Substitutions in a nanobody against a peptidyl-prolyl cis-trans isomerase

The target was a peptidyl-prolyl cis-trans isomerase from a Gemmatimonadota bacterium.

Target sequence: MEFDATLDLDGPDLVRLDSGLRYLVLGEGTGEPAASGDQVEIRYTGWLTDGREFDSGSFPFALGGGGVIAGFDQGVEGMKVGERRTIVIPPELGYGETGAAGGLIPPGATLVFGIELTRITR

Starting nanobody, numbered sequentially: QVQLQESGGGLVQPGGSLRLSCAASGFTSSIKVMGWFRQAPGKEREFVAASNWFLGTTNYADSVKGRFTISTDNAKNTVYLQMNSLNSGDTAVYYCAAGIHVPYVDNRPDGYAYWGQGTQVTVSS

Modelled complex:
């Protein structure tokens, strides 16, 4: 996936949850939407807000199971197989202010992920 | 693929100290976090400590804070667990684990893709 430098991450096109998570649907999926308790598989790329990529891959997790950062859980809930989103994770739903001294993700960083839901197992 | 090998387990008296090592080999450039977990007889595997390379942070289970210290040797892809003030509740098989994906939280075993064989630590009076 590629970082979209033209997307206004605070703009009106994003869906905003009460938690502070924001997302934009880039491609629709099909079938039943993912729900808490489902095993899901996600293809993703993660960027800082300046477009520096910090991670990419594909991995499974139990939706709502606490095994991923909260913003990822919230960003995947309701996706259908084949759906693609940009999700914007504020620091309180990601890695926060705690001790992030590595220089790759600064303290208080907002994270941007491009995600595709590839599989749901119920 | 990443391969992990623990060493340094053994028998120790209460109040004693032990240092575990875990050497990673293979595709080690993919590693984002190294962690220690332990499993006592009849219990579930529990988190002990993690060194998160991606965030530059360390994390500890409450039961070991102030007694255990995780550290790393980046040149060798080795993680260490210094265990001080050991007590009988620390008796377990200790497992080294490596995670390769950032969105996983580092205190859950399901976020770790690679695991060592384990090394026994026994604290006996």
């Amino acid at each position: 996936m590629e970082f979209d430098a033209t997307l206004d991450l605070d703009g009106p096109d994003l869906v905003r949850l009460d938690s502070g998570l924001r997302y934009l649907v880039l491609g629709e999926g099909t079938g039943e939407p993912a729900a808490s308790g489902d095993q899901v598989e996600i293809r993703y790329t993660g960027w800082l807000t300046d477009g520096r990529e910090f991670d990419s891959g594909s991995f499974p997790f139990a939706l709502g199971g606490g095994g991923v950062i909260a913003g990822f859980d919230q960003g995947v809930e309701g996706m259908k197989v084949g759906e693609r989103r940009t999700i914007v994770i504020p620091p309180e739903l990601g890695y926060g202010e705690t001790g992030a001294a590595g220089g790759l993700i600064p303290p208080g960083a907002t994270l941007v992920f491009g995600i595709e839901l590839t599989r749901i197992t119920r | 693929q990443v391969q992990l090998q623990e060493s340094g387990g053994g028998l120790v008296q209460p109040g004693g100290s032990l240092r575990l090592s875990c050497a990673a080999s293979g595709f080690t450039s993919s590693i984002k976090v190294m962690g220690w977990f332990r499993q006592a007889p009849g219990k579930e595997r529990e988190f002990v400590a993690a060194s998160n390379w991606f965030l530059g942070t360390t994390n500890y289970a409450d039961s070991v804070k102030g007694r255990f210290t995780i550290s790393t040797d980046n040149a060798k892809n080795t993680v260490y667990l210094q265990m001080n003030s050991l007590n009988s509740g620390d008796t377990a098989v200790y497992y080294c684990a490596a995670g390769i994906h950032v969105p996983y939280v580092d205190n859950r075993p399901d976020g770790y893709a690679y695991w060592g064989q384990g090394t026994q630590v026994t604290v006996s009076s």

All structures and binding effects here came from a structure prediction model, so they are presumably sensible guesses, but none was measured.

The first mutant carried V105L in the nanobody's CDR3, where the valine lay against target G67 and V68 and shared a main-chain hydrogen bond with G67. Predicted affinity increased, and this became the baseline. The leucine kept those contacts and also reached target I69, so its longer side chain probably covered more of this loop's nonpolar surface. In CDR2, nanobody F54 gained a main-chain bond to target I105 and lost contact with the target's own F54.

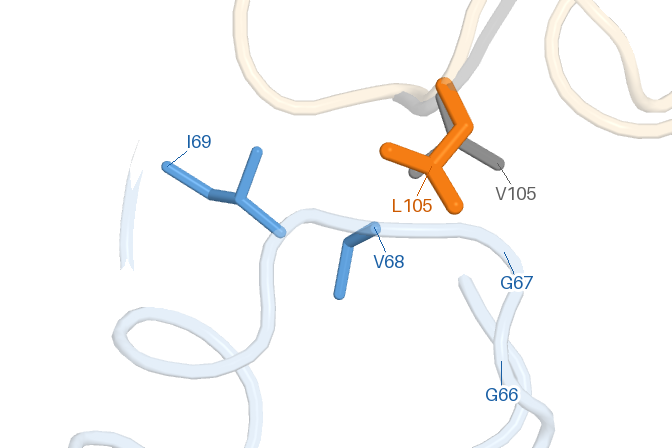
V105L beside target G67, V68 and I69, with the old side chain gray, the new one orange and target residues blue. Here and below, any dashes link polar atoms that lie close in one sampled model; only those that persist from model to model count as bonds in the text.

L55V shortened a CDR2 leucine that touched target Y95, G99 and I105 and made a main-chain bond to A100. The mutant scored far below the baseline. Valine retained only the contact with target Y95, which suggested that leucine's length was needed to bridge to the neighboring loop.

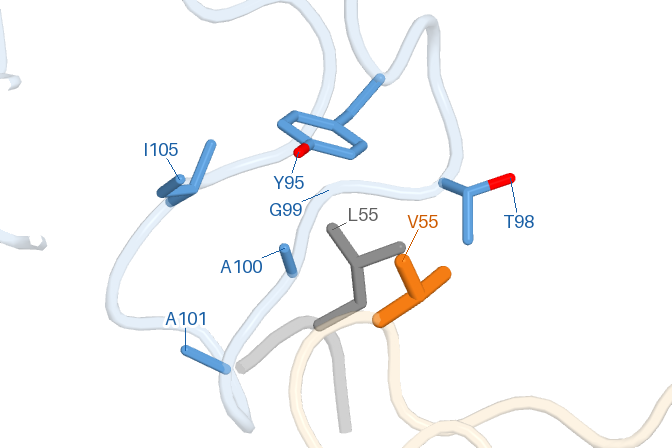
L55V with target Y95, G99, A100 and I105.

R108Q replaced a CDR3 arginine that hydrogen-bonded to the backbone of target G65 and G66. The predicted effect was strongly negative. Glutamine rested against target G67 without those bonds, and CDR2 lost its main-chain bonds to target A100 and I105. The long, charged arginine was probably better suited to the exposed carbonyls of this glycine-rich loop.

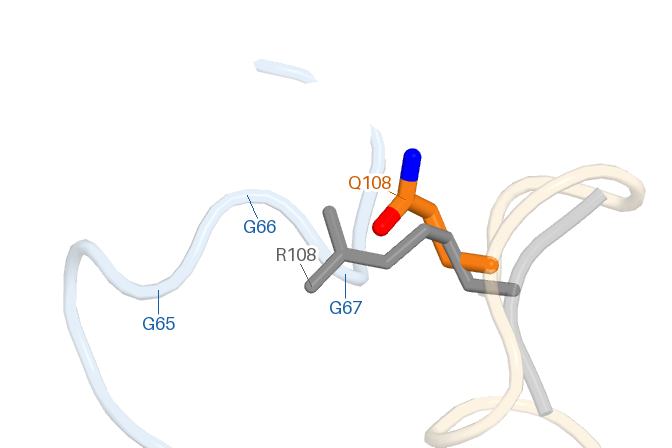
R108Q beside target G65, G66 and G67.

H101Y changed a CDR3 histidine that lay against target F59 and hydrogen-bonded to Y44 and the backbone of S58. It came out far behind in the prediction, and the nanobody could not be placed reliably. There were no new contacts to interpret, but tyrosine may have been too large to reproduce the imidazole's bonding geometry.

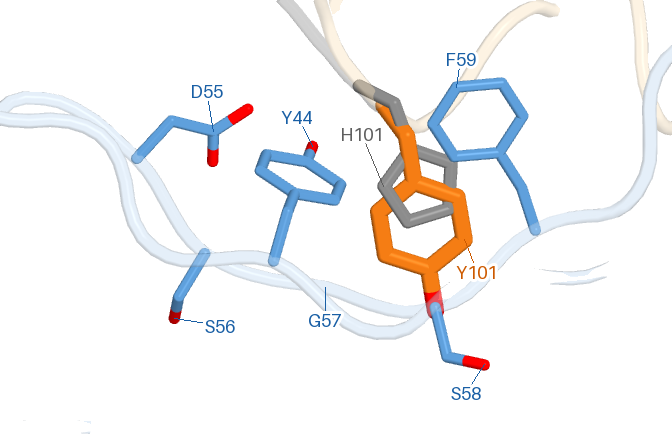
H101Y among target Y44, S58 and F59.

Next door, I100P altered a residue that only grazed target D55. Predicted affinity decreased sharply, and no dependable binding mode emerged. So slight a contact did not explain the loss. Proline may instead have distorted CDR3 by restricting the backbone and removing an amide hydrogen.

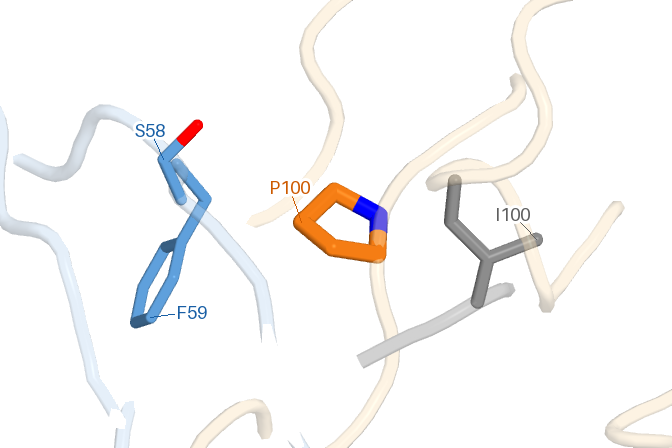
I100P near target S58 and F59.

Y104R exchanged a CDR3 tyrosine that sat against target F59 and V68 and bonded to the backbone of P60. This mutant scored above the baseline, and the substitution was carried forward with V105L. Arginine gave up target V68, kept the F59 and P60 interactions, and added a backbone hydrogen bond to target Y95. Nanobody K32 and R108 gained packing against target D55 and G66, respectively, while nanobody F54 and V102 lost packing against target I105 and Y95. The benefit may have come from the added bond or from this wider resettling.

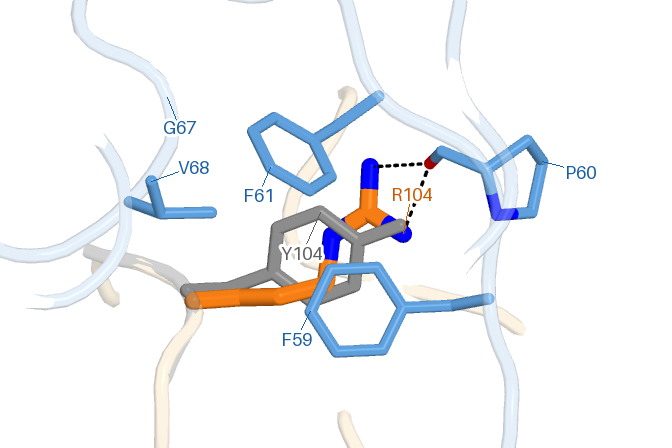
Y104R with target F59, P60 and V68.

V102I added a methylene to a CDR3 valine that nestled against target F54, D55 and I105, with backbone hydrogen bonds to D55 and Y95. The predicted effect was large and negative, and the complex had no trustworthy arrangement. The site apparently had little room to spare, even for a conservative substitution.

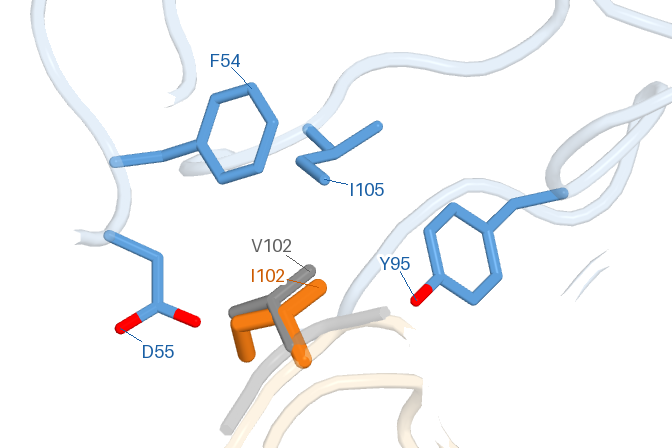
V102I among target F54, D55, Y95 and I105.

L105P replaced the leucine that spanned target G67, V68 and I69 and bonded to the G67 main chain. The mutant fell far behind in the prediction, with its position on the target unresolved. Proline cannot donate a backbone hydrogen bond, so it plausibly disrupted the pairing with this loop.

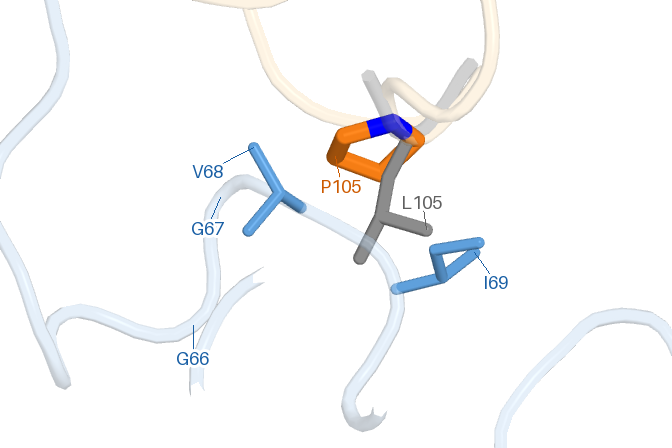
L105P laid onto the earlier design's pose, beside target G67, V68 and I69.

D110E lengthened a CDR3 aspartate that just brushed target G67. Predicted affinity was essentially unchanged, and the baseline kept its aspartate. Glutamate found no persistent partner, and nanobody K32 and R108 lost some packing. The position seemed peripheral enough to accept either acid.

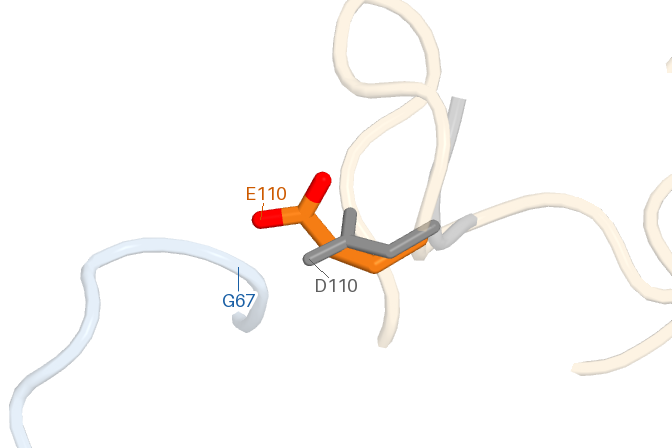
D110E near target G67.

L105I put an isomer in place of the leucine lying along target G67, V68 and I69. It scored far below the baseline. The isoleucine touched the same residues and kept the main-chain bond, so its own contacts did not explain the result. Farther away, nanobody K32 lost packing against target D55, and CDR2 shifted, gaining some contacts while its F54 lost target Y95 and a main-chain bond to target L104. Isoleucine and the original valine both branch at the beta carbon, a shape that may have seated the loop less well than leucine did.

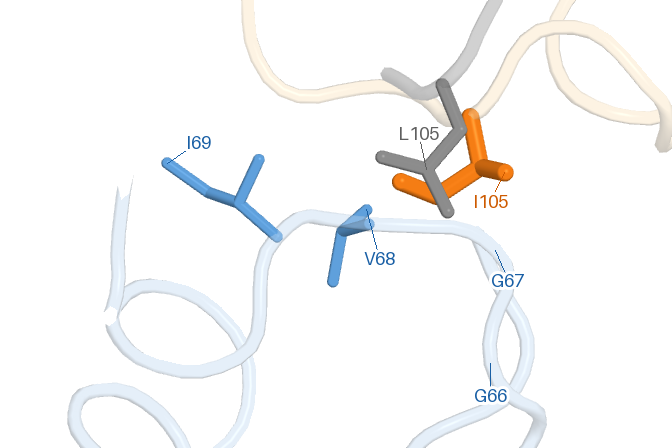
L105I alongside target G67, V68 and I69.

P103L changed the CDR3 proline that sat among target Y44, F59, F72 and F113 and made a main-chain bond to I69. Predicted affinity decreased steeply, and the model settled on no convincing complex. The compact ring probably both fitted this aromatic pocket and held the loop in shape, which a flexible leucine would do poorly.

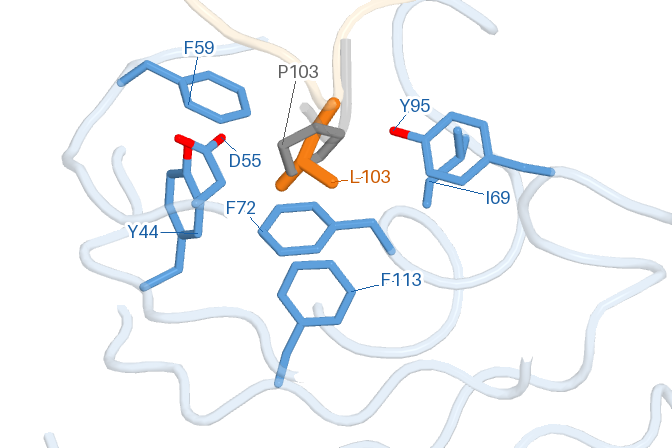
P103L with target Y44, F59, F72 and F113.

P103F placed an aromatic ring at the same position, where proline met the target's four aromatic side chains. The predicted effect was strongly negative, again without a reliable placement. Taken with the leucine result, this suggested that hydrophobicity could not make up for proline's size and backbone geometry.

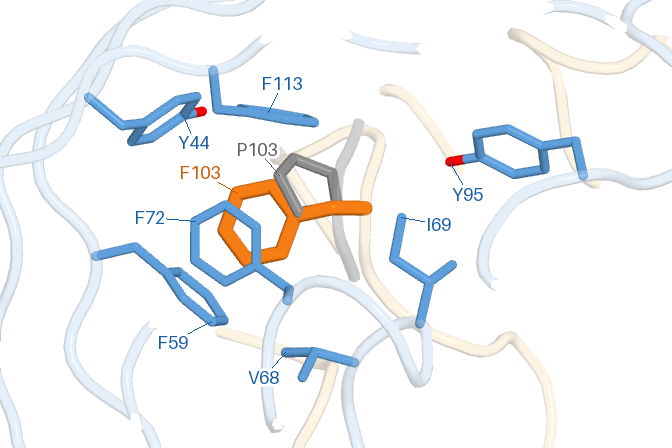
P103F amid target Y44, F59, F72 and F113.

V102F introduced phenylalanine where valine touched target F54, D55 and I105. The mutant came out far behind in the prediction, and its docking was uncertain. As with isoleucine, crowding was the likely cause, despite the aromatic neighbors available for stacking.

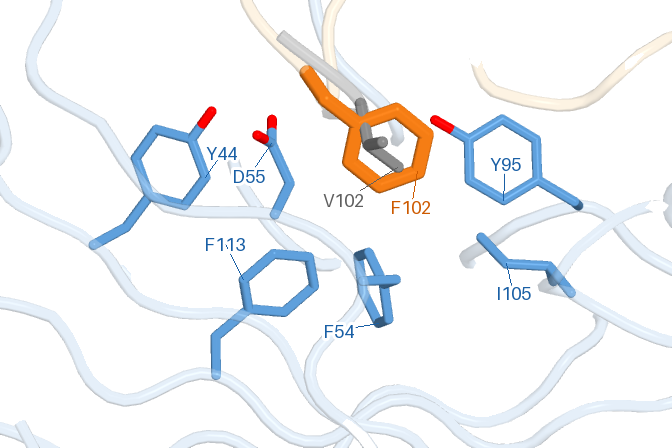
V102F with target F54, D55, Y95 and I105.

In the nanobody's CDR2, F54E replaced a phenylalanine that leaned on target Y95 and L104 and made main-chain bonds to L104 and I105. Predicted affinity decreased greatly, leaving no well-defined binding mode. Glutamate presumably gave up the ring's packing and brought a charge, costly to bury, to a hydrophobic patch.

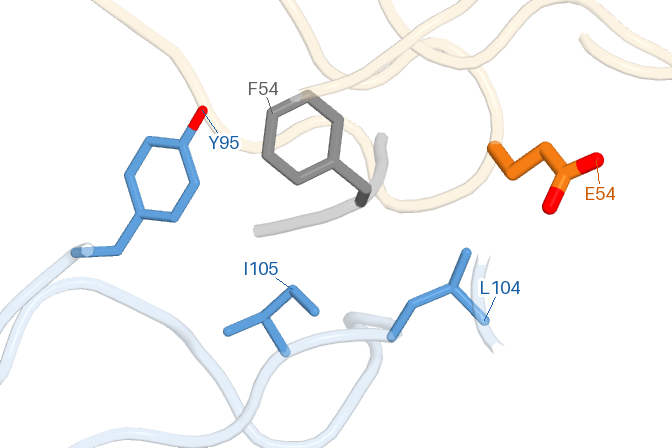
Nanobody F54E laid onto the earlier design's pose, near target Y95, L104 and I105.

V102T swapped a methyl for a hydroxyl on the valine beside target F54, D55 and I105. It scored below the baseline, though by less than the larger replacements had. Threonine kept the backbone bonds and the contact with target D55, and added a hydrogen bond to that aspartate, but lost target F54 and I105. Nanobody R104 also lost its bond to target Y95. Threonine's size probably fitted, but the new polar bond did not seem to repay the lost hydrophobic contact.

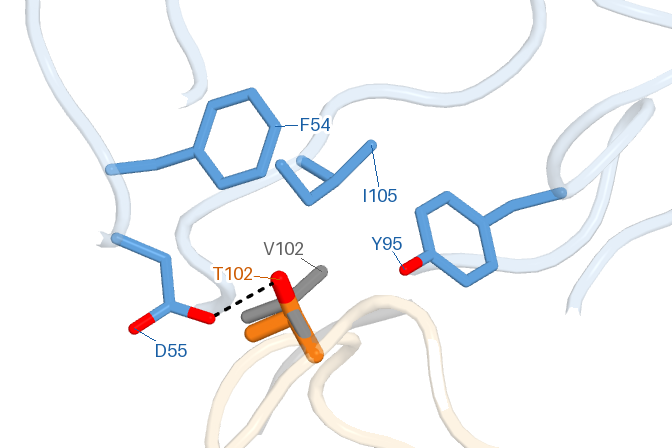
V102T beside target F54, D55, Y95 and I105.

The best design overall carried V105L and Y104R. It scored far above the starting nanobody, and its interface was predicted with confidence.

Final sequence: QVQLQESGGGLVQPGGSLRLSCAASGFTSSIKVMGWFRQAPGKEREFVAASNWFLGTTNYADSVKGRFTISTDNAKNTVYLQMNSLNSGDTAVYYCAAGIHVPRLDNRPDGYAYWGQGTQVTVSS

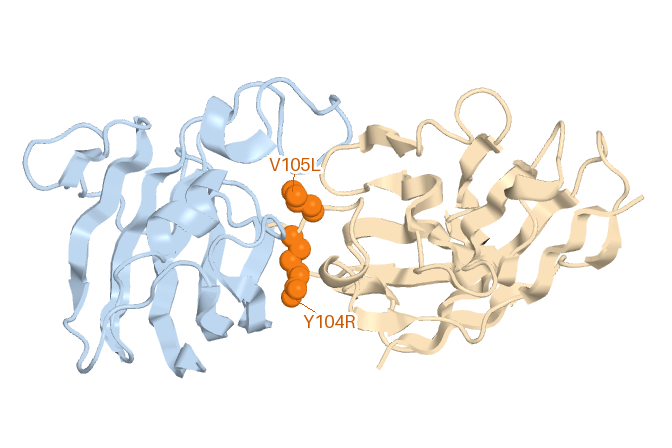
The whole final complex, with the target pale blue, the nanobody pale orange and the side chains changed by Y104R and V105L as orange spheres.

Against this target, the predictions favored a closely fitted CDR3 core: H101 bonding to target Y44, a small nonpolar V102 beside target F54 and I105, and P103 in the aromatic pocket. The gains came just beyond that core. Arginine was preferred to tyrosine at nanobody position 104, next to target F59 and P60, and leucine was preferred to valine, isoleucine or proline at 105, along target G67 to I69. Nanobody R108 suited the target's glycine-rich loop better than glutamine did, and CDR2 did best with the large hydrophobic F54 and L55. Nanobody K32 formed a salt bridge with target D55, though it was never varied.

The predictions argued against extra bulk at nanobody positions 101 to 103, a hydroxyl at 102, proline at 100 or 105, an acid at 54 and a shorter side chain at 55. Even conservative substitutions were often costly within the modelled interface, and only the one at peripheral position 110 was neutral.